User: The target is acyl carrier protein from Paenibacillus: MSEQLKSQLHTLVGEIIEVDDFASDAHLSEELSIDSMMLIEIVARIEQRYQVKVAEELLPQMTSVDAIYSVVSGLLSGESEAAAGASE
The starting minibinder has 89 residues: NPDDEIIEKFLKLILILIEKSSSEADKELLEGIYNLFLQLDEEDRRRFFKAFEEFYNEMEKGKKFSRKQIQKEYERFYKVAKRMAEANQ

In silico complex, binder last:
């Protein structure tokens, strides 16, 4: 699961920034020159593909594929816990 | 209504850029961007506007953009708006 998710995110990010070969810990803005536009596209695809909502407070943390993986993993885990907590 | 304010502010920025542009291709891109922006949901409009406003502010701060670079930026915003609008279908 975790290796598949990270690989999916790496591919998704690479498609948007049009770079195929980059390290998962590479800083997207400082090393790969992404801007706010690319970030909102990345977020939109993540929300669509994984059916999660990425709060605005999380966007500054999404600085690399590794960081994005951590954010998305947390959202998927939290969504599961929130659903279980809402059961009556 | 915050969404109405964002739409009004975005239209204002688009009209300013169209007025300043000497290129019909750029004007068509900007018009297309606006039309696609209207198709976004409220959350996507807010995020798109924030990114577009940051680009506009960089131009206003005197960061030098060549005409070719500006056209490339419009093409990128158009591509993003189109993809976001398609995700709502």
């Amino acid at each position: 699961m975790s290796e598949q998710l990270k690989s999916q995110l790496h591919t998704l990010v690479g498609e948007i920034i049009e770079v195929d070969d980059f390290a998962s810990d590479a800083h997207l803005s400082e090393e790969l020159s992404i801007d706010s536009m690319m970030l909102i596209e990345i977020v939109a695809r993540i929300e669509q593909r994984y059916q999660v909502k990425v709060a605005e407070e999380l966007l500054p943390q999404m600085t690399s594929v590794d960081a994005i993986y951590s954010v998305v993993s947390g959202l998927l885990s939290g969504e599961s816990e929130a659903a279980a907590g809402a059961s009556e | 209504n915050p969404d109405d304010e964002i739409i009004e502010k975005f239209l204002k920025l688009i009209l300013i850029l169209i007025e300043k542009s000497s290129s019909e291709a750029d004007k068509e891109l900007l018009e297309g961007i606006y039309n696609l922006f209207l198709q976004l949901d409220e959350e996507d409009r807010r995020r798109f506007f924030k990114a577009f406003e940051e680009f506009y502010n960089e131009m206003e701060k005197g960061k030098k953009f060549s005409r070719k670079q500006i056209q490339k930026e419009y093409e990128r915003f158009y591509k993003v708006a189109k993809r976001m609008a398609e995700a709502n279908q």
Where do they meet?

Expert: Binder helices 3 and 4 lie against a mostly helical surface, where the target's hydrophobic M37 and I40 sit among acidic D35, E41, E47 and E56 and basic R45 and K53. All structures and outcomes here are computed predictions, not measurements. Each design mutates the binder and is compared with the parent, the best design so far.

User: What does R83->L do?

Expert: In helix 4, R83 lies against target E41 and R45, forming a salt bridge with the first but sharing the second's charge. The mutant is a better predicted binder and becomes the parent. Leucine grazes target A44, R45 and Q48, while binder K79 takes over the E41 bridge, itself near R45. Separating the two arginines may explain the gain.

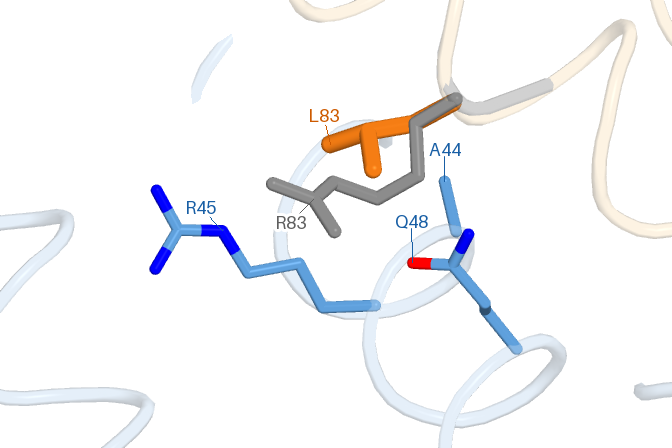
R83->L, with the old binder laid onto the new pose, shows the old side chain in gray, the new in orange and target A44, R45 and Q48 in blue. The close-ups each come from a single predicted structure, whose polar contacts are dashed; a bond that most other predictions lack is treated as absent in the text.

User: And F52->L?

Expert: F52, in helix 3, only brushes target M37. The design ranks about the same, so the parent stays. Leucine makes equally light contact, suggesting that the ring is dispensable.

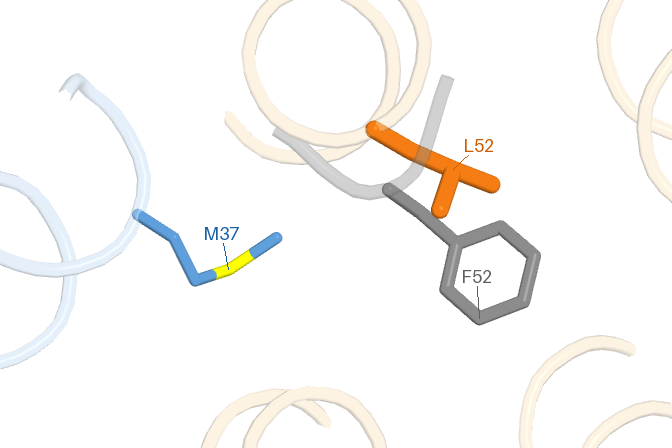
F52->L is shown beside target M37.

User: What about V80->P?

Expert: V80, in helix 4, rests on target M37, I40 and E41. Predicted affinity decreases sharply, and valine stays. No reliable bound arrangement emerges. Proline lacks a backbone NH and probably distorts the helix where it meets the target.

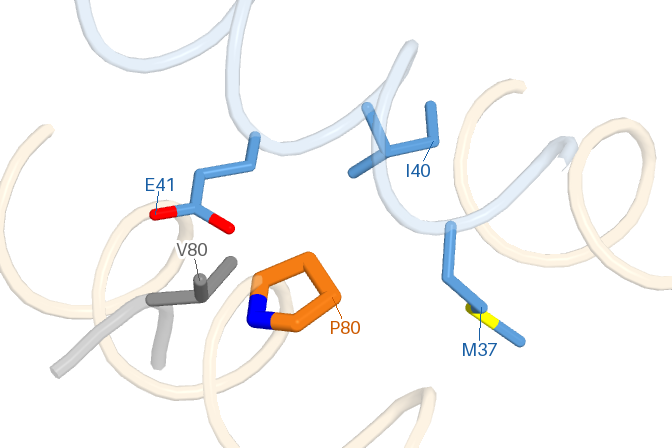
V80->P appears with target M37, I40 and E41.

User: How does K79->D fare?

Expert: K79, in helix 4, bridges to target E41 and lies near target R45. The ranking is essentially unchanged, and lysine is retained. Aspartate makes no lasting contact, so perhaps the lost attraction and lost repulsion offset each other.

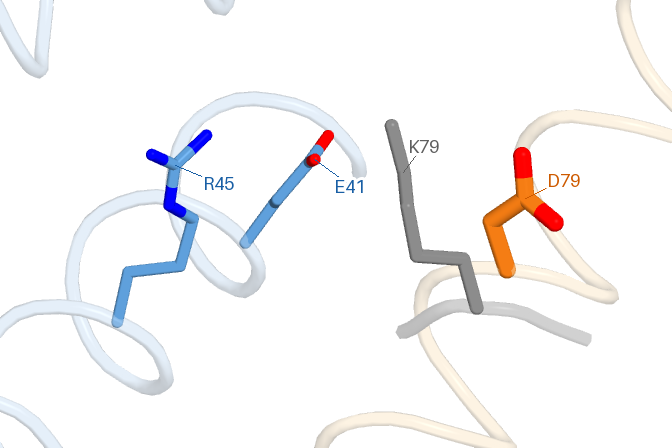
K79->D is drawn with target E41 and R45.

User: What happens with E43->M?

Expert: In the parent, E43 of helix 3 sits near the target's similarly charged E56. The mutation is expected neither to help nor to hurt and is dropped. Methionine leans on E56, but trading repulsion for contact seems to matter little here.

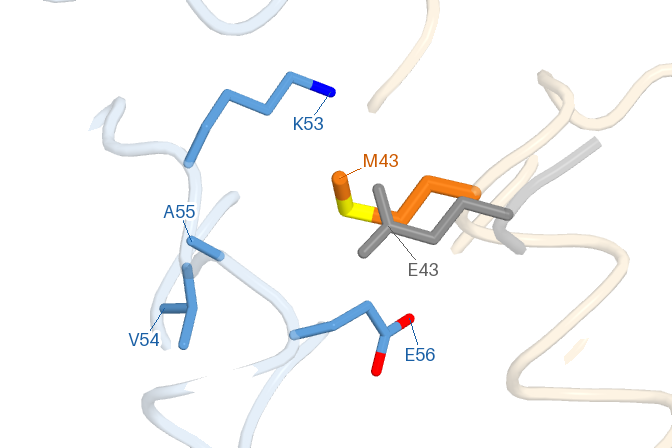
E43->M is shown with target K53, V54, A55 and E56.

User: And L83->E?

Expert: L83 lightly contacts target A44, R45 and Q48. This design ranks far lower, so leucine stays. Glutamate forms a salt bridge with target R45 but approaches target E41. Either charge at position 83 thus meets a like charge, which may be why neutral leucine outranks both arginine and glutamate.

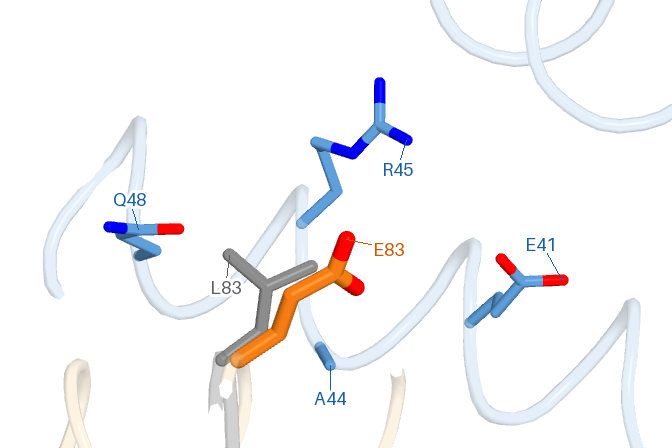
L83->E appears among target E41, A44, R45 and Q48.

User: What does E86->V do?

Expert: E86, near the end of helix 4, just reaches target Q48. The result is a much poorer predicted binder and is discarded. Its placement on the target is uncertain, and losing so faint a contact does not explain the drop.

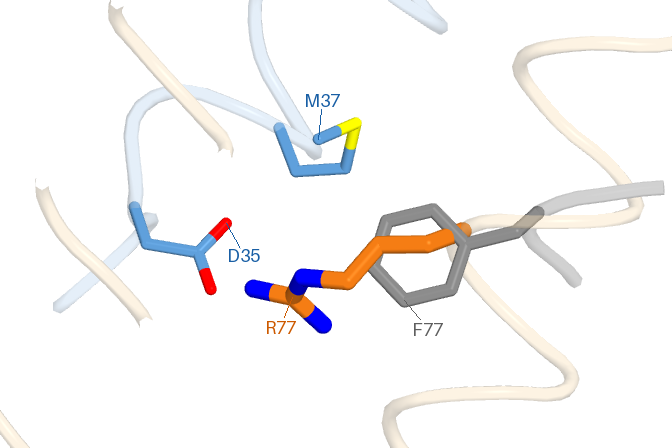
F77->R is drawn with target D35 and M37.

User: Does that comparison involve F77->R, and how does that mutation fare?

Expert: F77->R is a separate design that comes just before E86->V, from the same parent. F77, in helix 4, rests against target M37. With arginine, predicted affinity holds steady, and the parent stays. Arginine also lies on M37, probably through its hydrocarbon stem. The large drop belongs to E86->V alone.

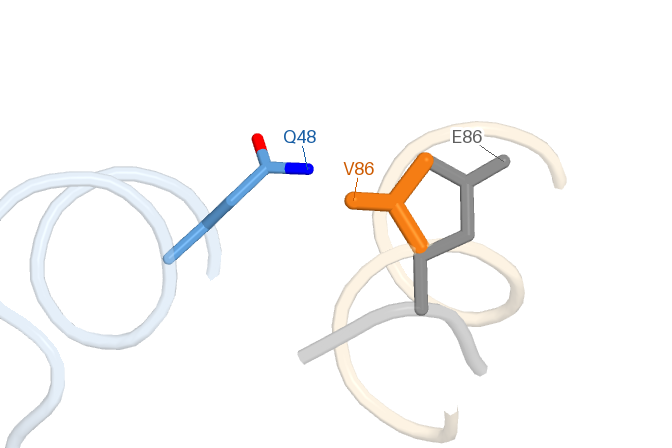
E86->V, with the variant laid onto the parent's pose, is shown near target Q48.

User: What about R47->Q together with F52->W?

Expert: In helix 3, R47 forms salt bridges with target E47 and E56, hydrogen-bonds to the backbone of target V54 and contacts target L59. F52 skims target M37. The pair ranks level with the parent and is not kept. Glutamine retains only the L59 contact, tryptophan has no steady partner, and binder F48 loses its packing against M37. Binder E43 now rests on target E56, near target E57. These shifts may compensate, but the mutations' effects cannot be separated.

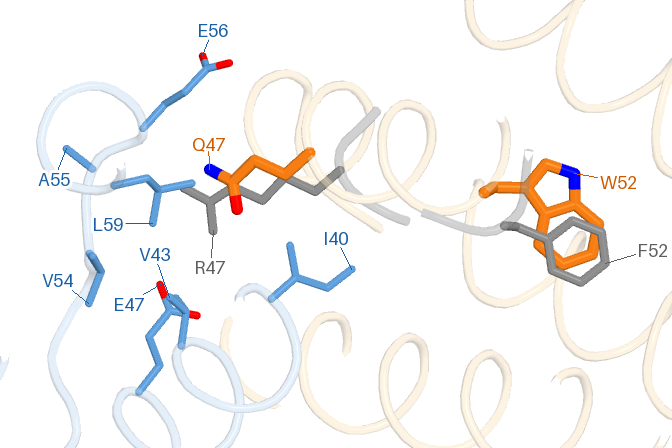
R47->Q and F52->W appear with target residues including E47, V54, E56 and L59.

User: And F48->H with E73->R?

Expert: F48, in helix 3, covers target M37 and I40, while E73, in helix 4, has no steady contact in the parent. The design is superior by the score, and both mutations carry forward. Histidine keeps the M37 contact, and arginine lies against target D35, forming a salt bridge. Binder D44 and K50 gain bridges to target K53 and E56, respectively, while binder R47 leaves target E56 and L59 and nears K53. Better charge matching is a plausible cause, though neither mutation can be credited alone.

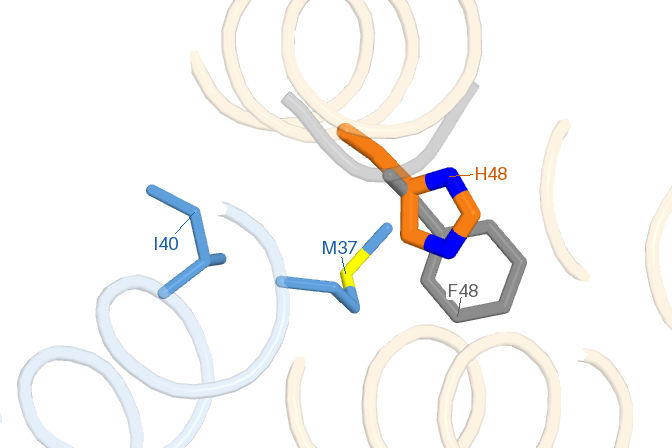
F48->H is shown with target M37 and I40.

User: How does F77->A fare?

Expert: F77 still rests on target M37. Predicted affinity increases, making this the parent. Alanine scarcely reaches M37, but binder F52 now settles against it. Binder D44 loses its bridge to target K53, and binder R47 its bond to target V54. Since bulky arginine changes little at 77, a small residue may help by letting its neighbors close around M37.

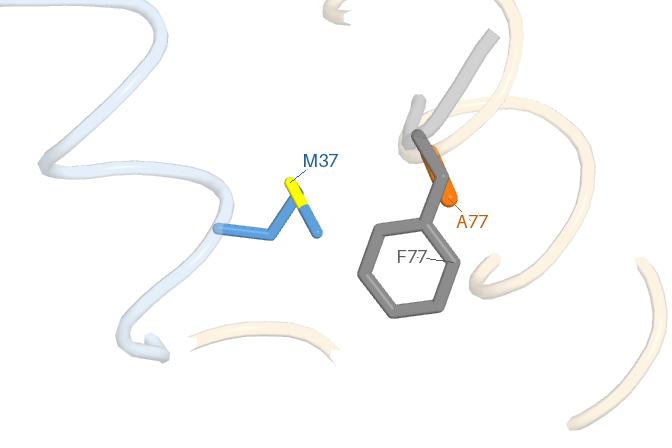
F77->A is drawn beside target M37.

User: What about E86->N?

Expert: E86 has no stable target contact in this parent. The design ranks about equally, so glutamate remains. Asparagine makes no contact either. The charge seems unnecessary, and valine's penalty may reflect its hydrophobic, branched side chain, although the parents differ.

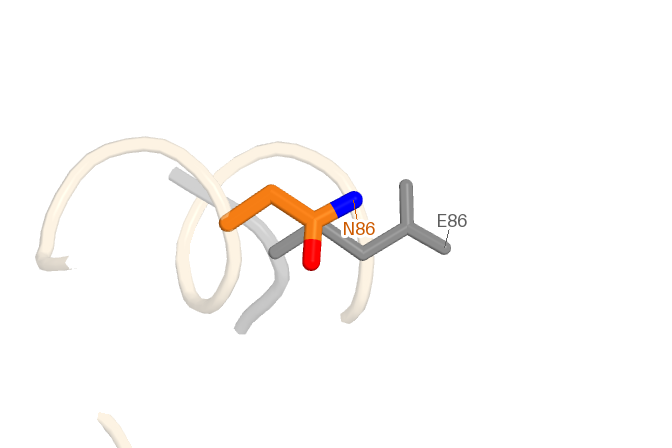
E86->N is shown with no target residue close enough to draw.

User: And V80->K?

Expert: V80 here contacts target M37 and E41. The mutation is expected to hurt badly and is rejected. No dependable pose is predicted. Lysine suits helices, so its length and charge are likelier problems in a spot that apparently needs a compact hydrophobic residue.

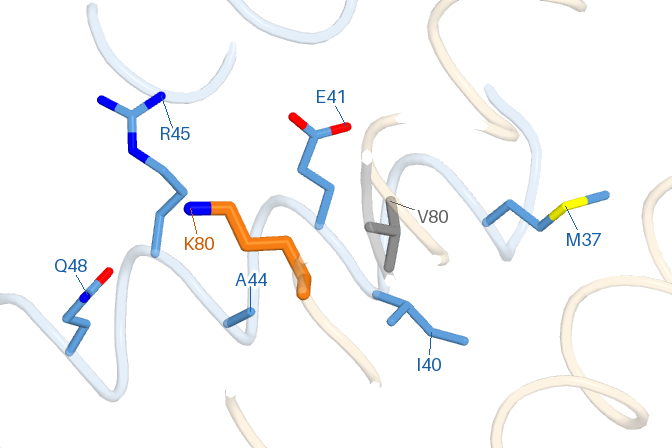
V80->K appears with target residues including M37, I40 and E41.

User: What happens with H48->F plus F52->V?

Expert: Both H48 and F52 press on target M37. The design is comparable by the score, and the parent stands. Phenylalanine keeps that contact, while valine only grazes M37. Binder R47 gains contact with target I40 and the V54 backbone, and binder R46 loses its bridge to target E56. This part of helix 3 seems to accept several packing arrangements.

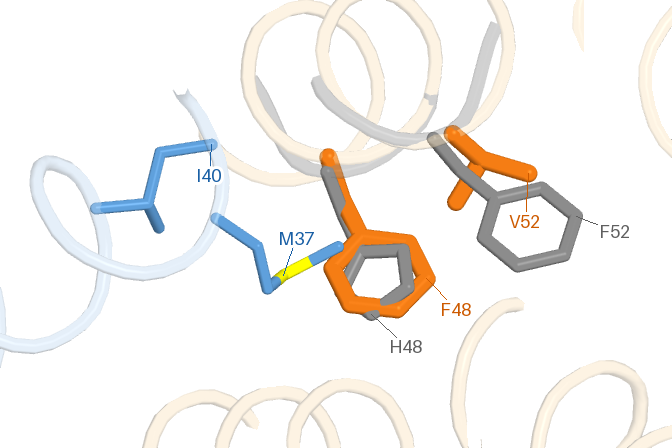
H48->F and F52->V are drawn with target M37 and I40.

User: How about D44->S with E54->D?

Expert: In helix 3, D44 brushes target K53, and E54 hydrogen-bonds to target S36. This design ranks higher and becomes the parent. Serine has no steady contact, while aspartate keeps the hydrogen bond and also sits against S36. Binder R47 regains the target V54 backbone and no longer sits near K53, though binder K50 loses its bridge to target E56. A closer fit at S36 or less negative charge facing an acidic target could be responsible, as neither mutation is tested alone.

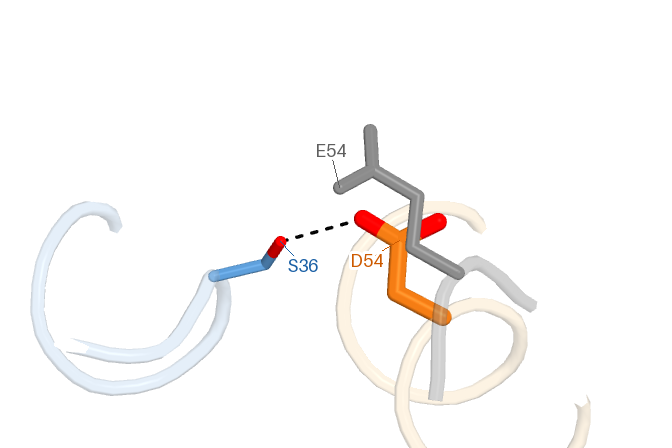
E54->D is shown beside target S36.

User: And M84->L?

Expert: M84, in helix 4, makes glancing contact with target I40 and A44. Predicted affinity hardly moves, and methionine stays. Leucine touches both just as lightly, so either hydrophobic residue appears adequate.

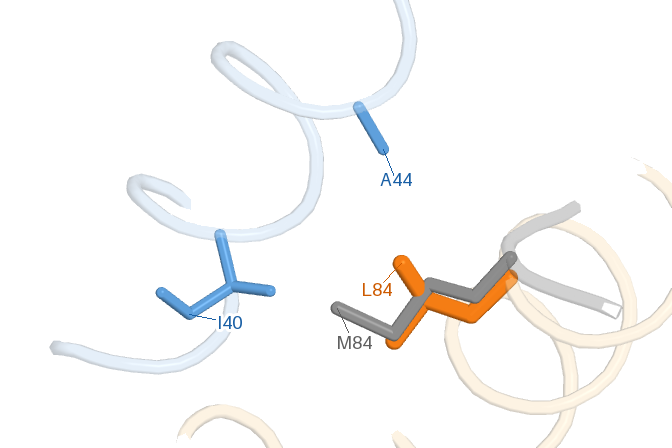
M84->L appears with target I40 and A44.

User: Which design is best overall?

Expert: The one combining D44->S, F48->H, E54->D, E73->R, F77->A and R83->L is a far better predicted binder than the start, with a confidently modelled interface. Its sequence is: NPDDEIIEKFLKLILILIEKSSSEADKELLEGIYNLFLQLDEESRRRHFKAFEDFYNEMEKGKKFSRKQIQKRYERAYKVAKLMAEANQ

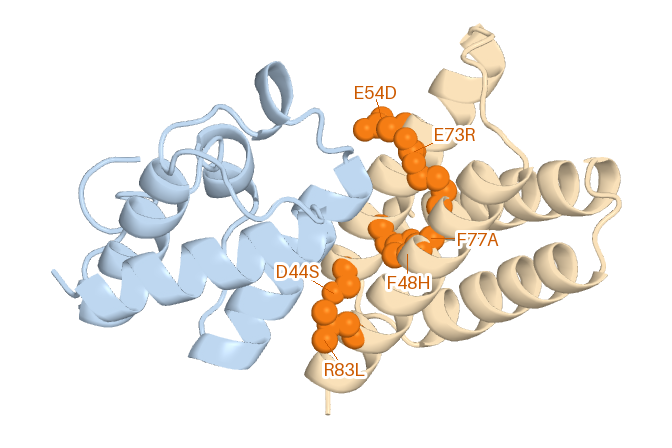
The final complex shows the target in pale blue and the binder in pale orange, with side chains that differ from the start as orange spheres.

User: What does this target want from a binder?

Expert: The predictions favor close packing around target M37 and I40, supplied by binder H48, A51, F52 and a compact, hydrophobic V80. They prefer a small residue at binder position 77 and neutral leucine at 83, beside the target's oppositely charged E41 and R45.

Around that core, the favored design pairs binder R47, K72 and R73 with target E47, E18 and D35, respectively, and binder R76 and K79 with target E41, although the K79 bridge appears dispensable. Binder D54 offers target S36 a short hydrogen-bonding side chain. Binder positions 43, 52 and 84 tolerate the substitutions tried. The predictions argue against proline or lysine at 80, a charge at 83, especially glutamate, and valine at 86.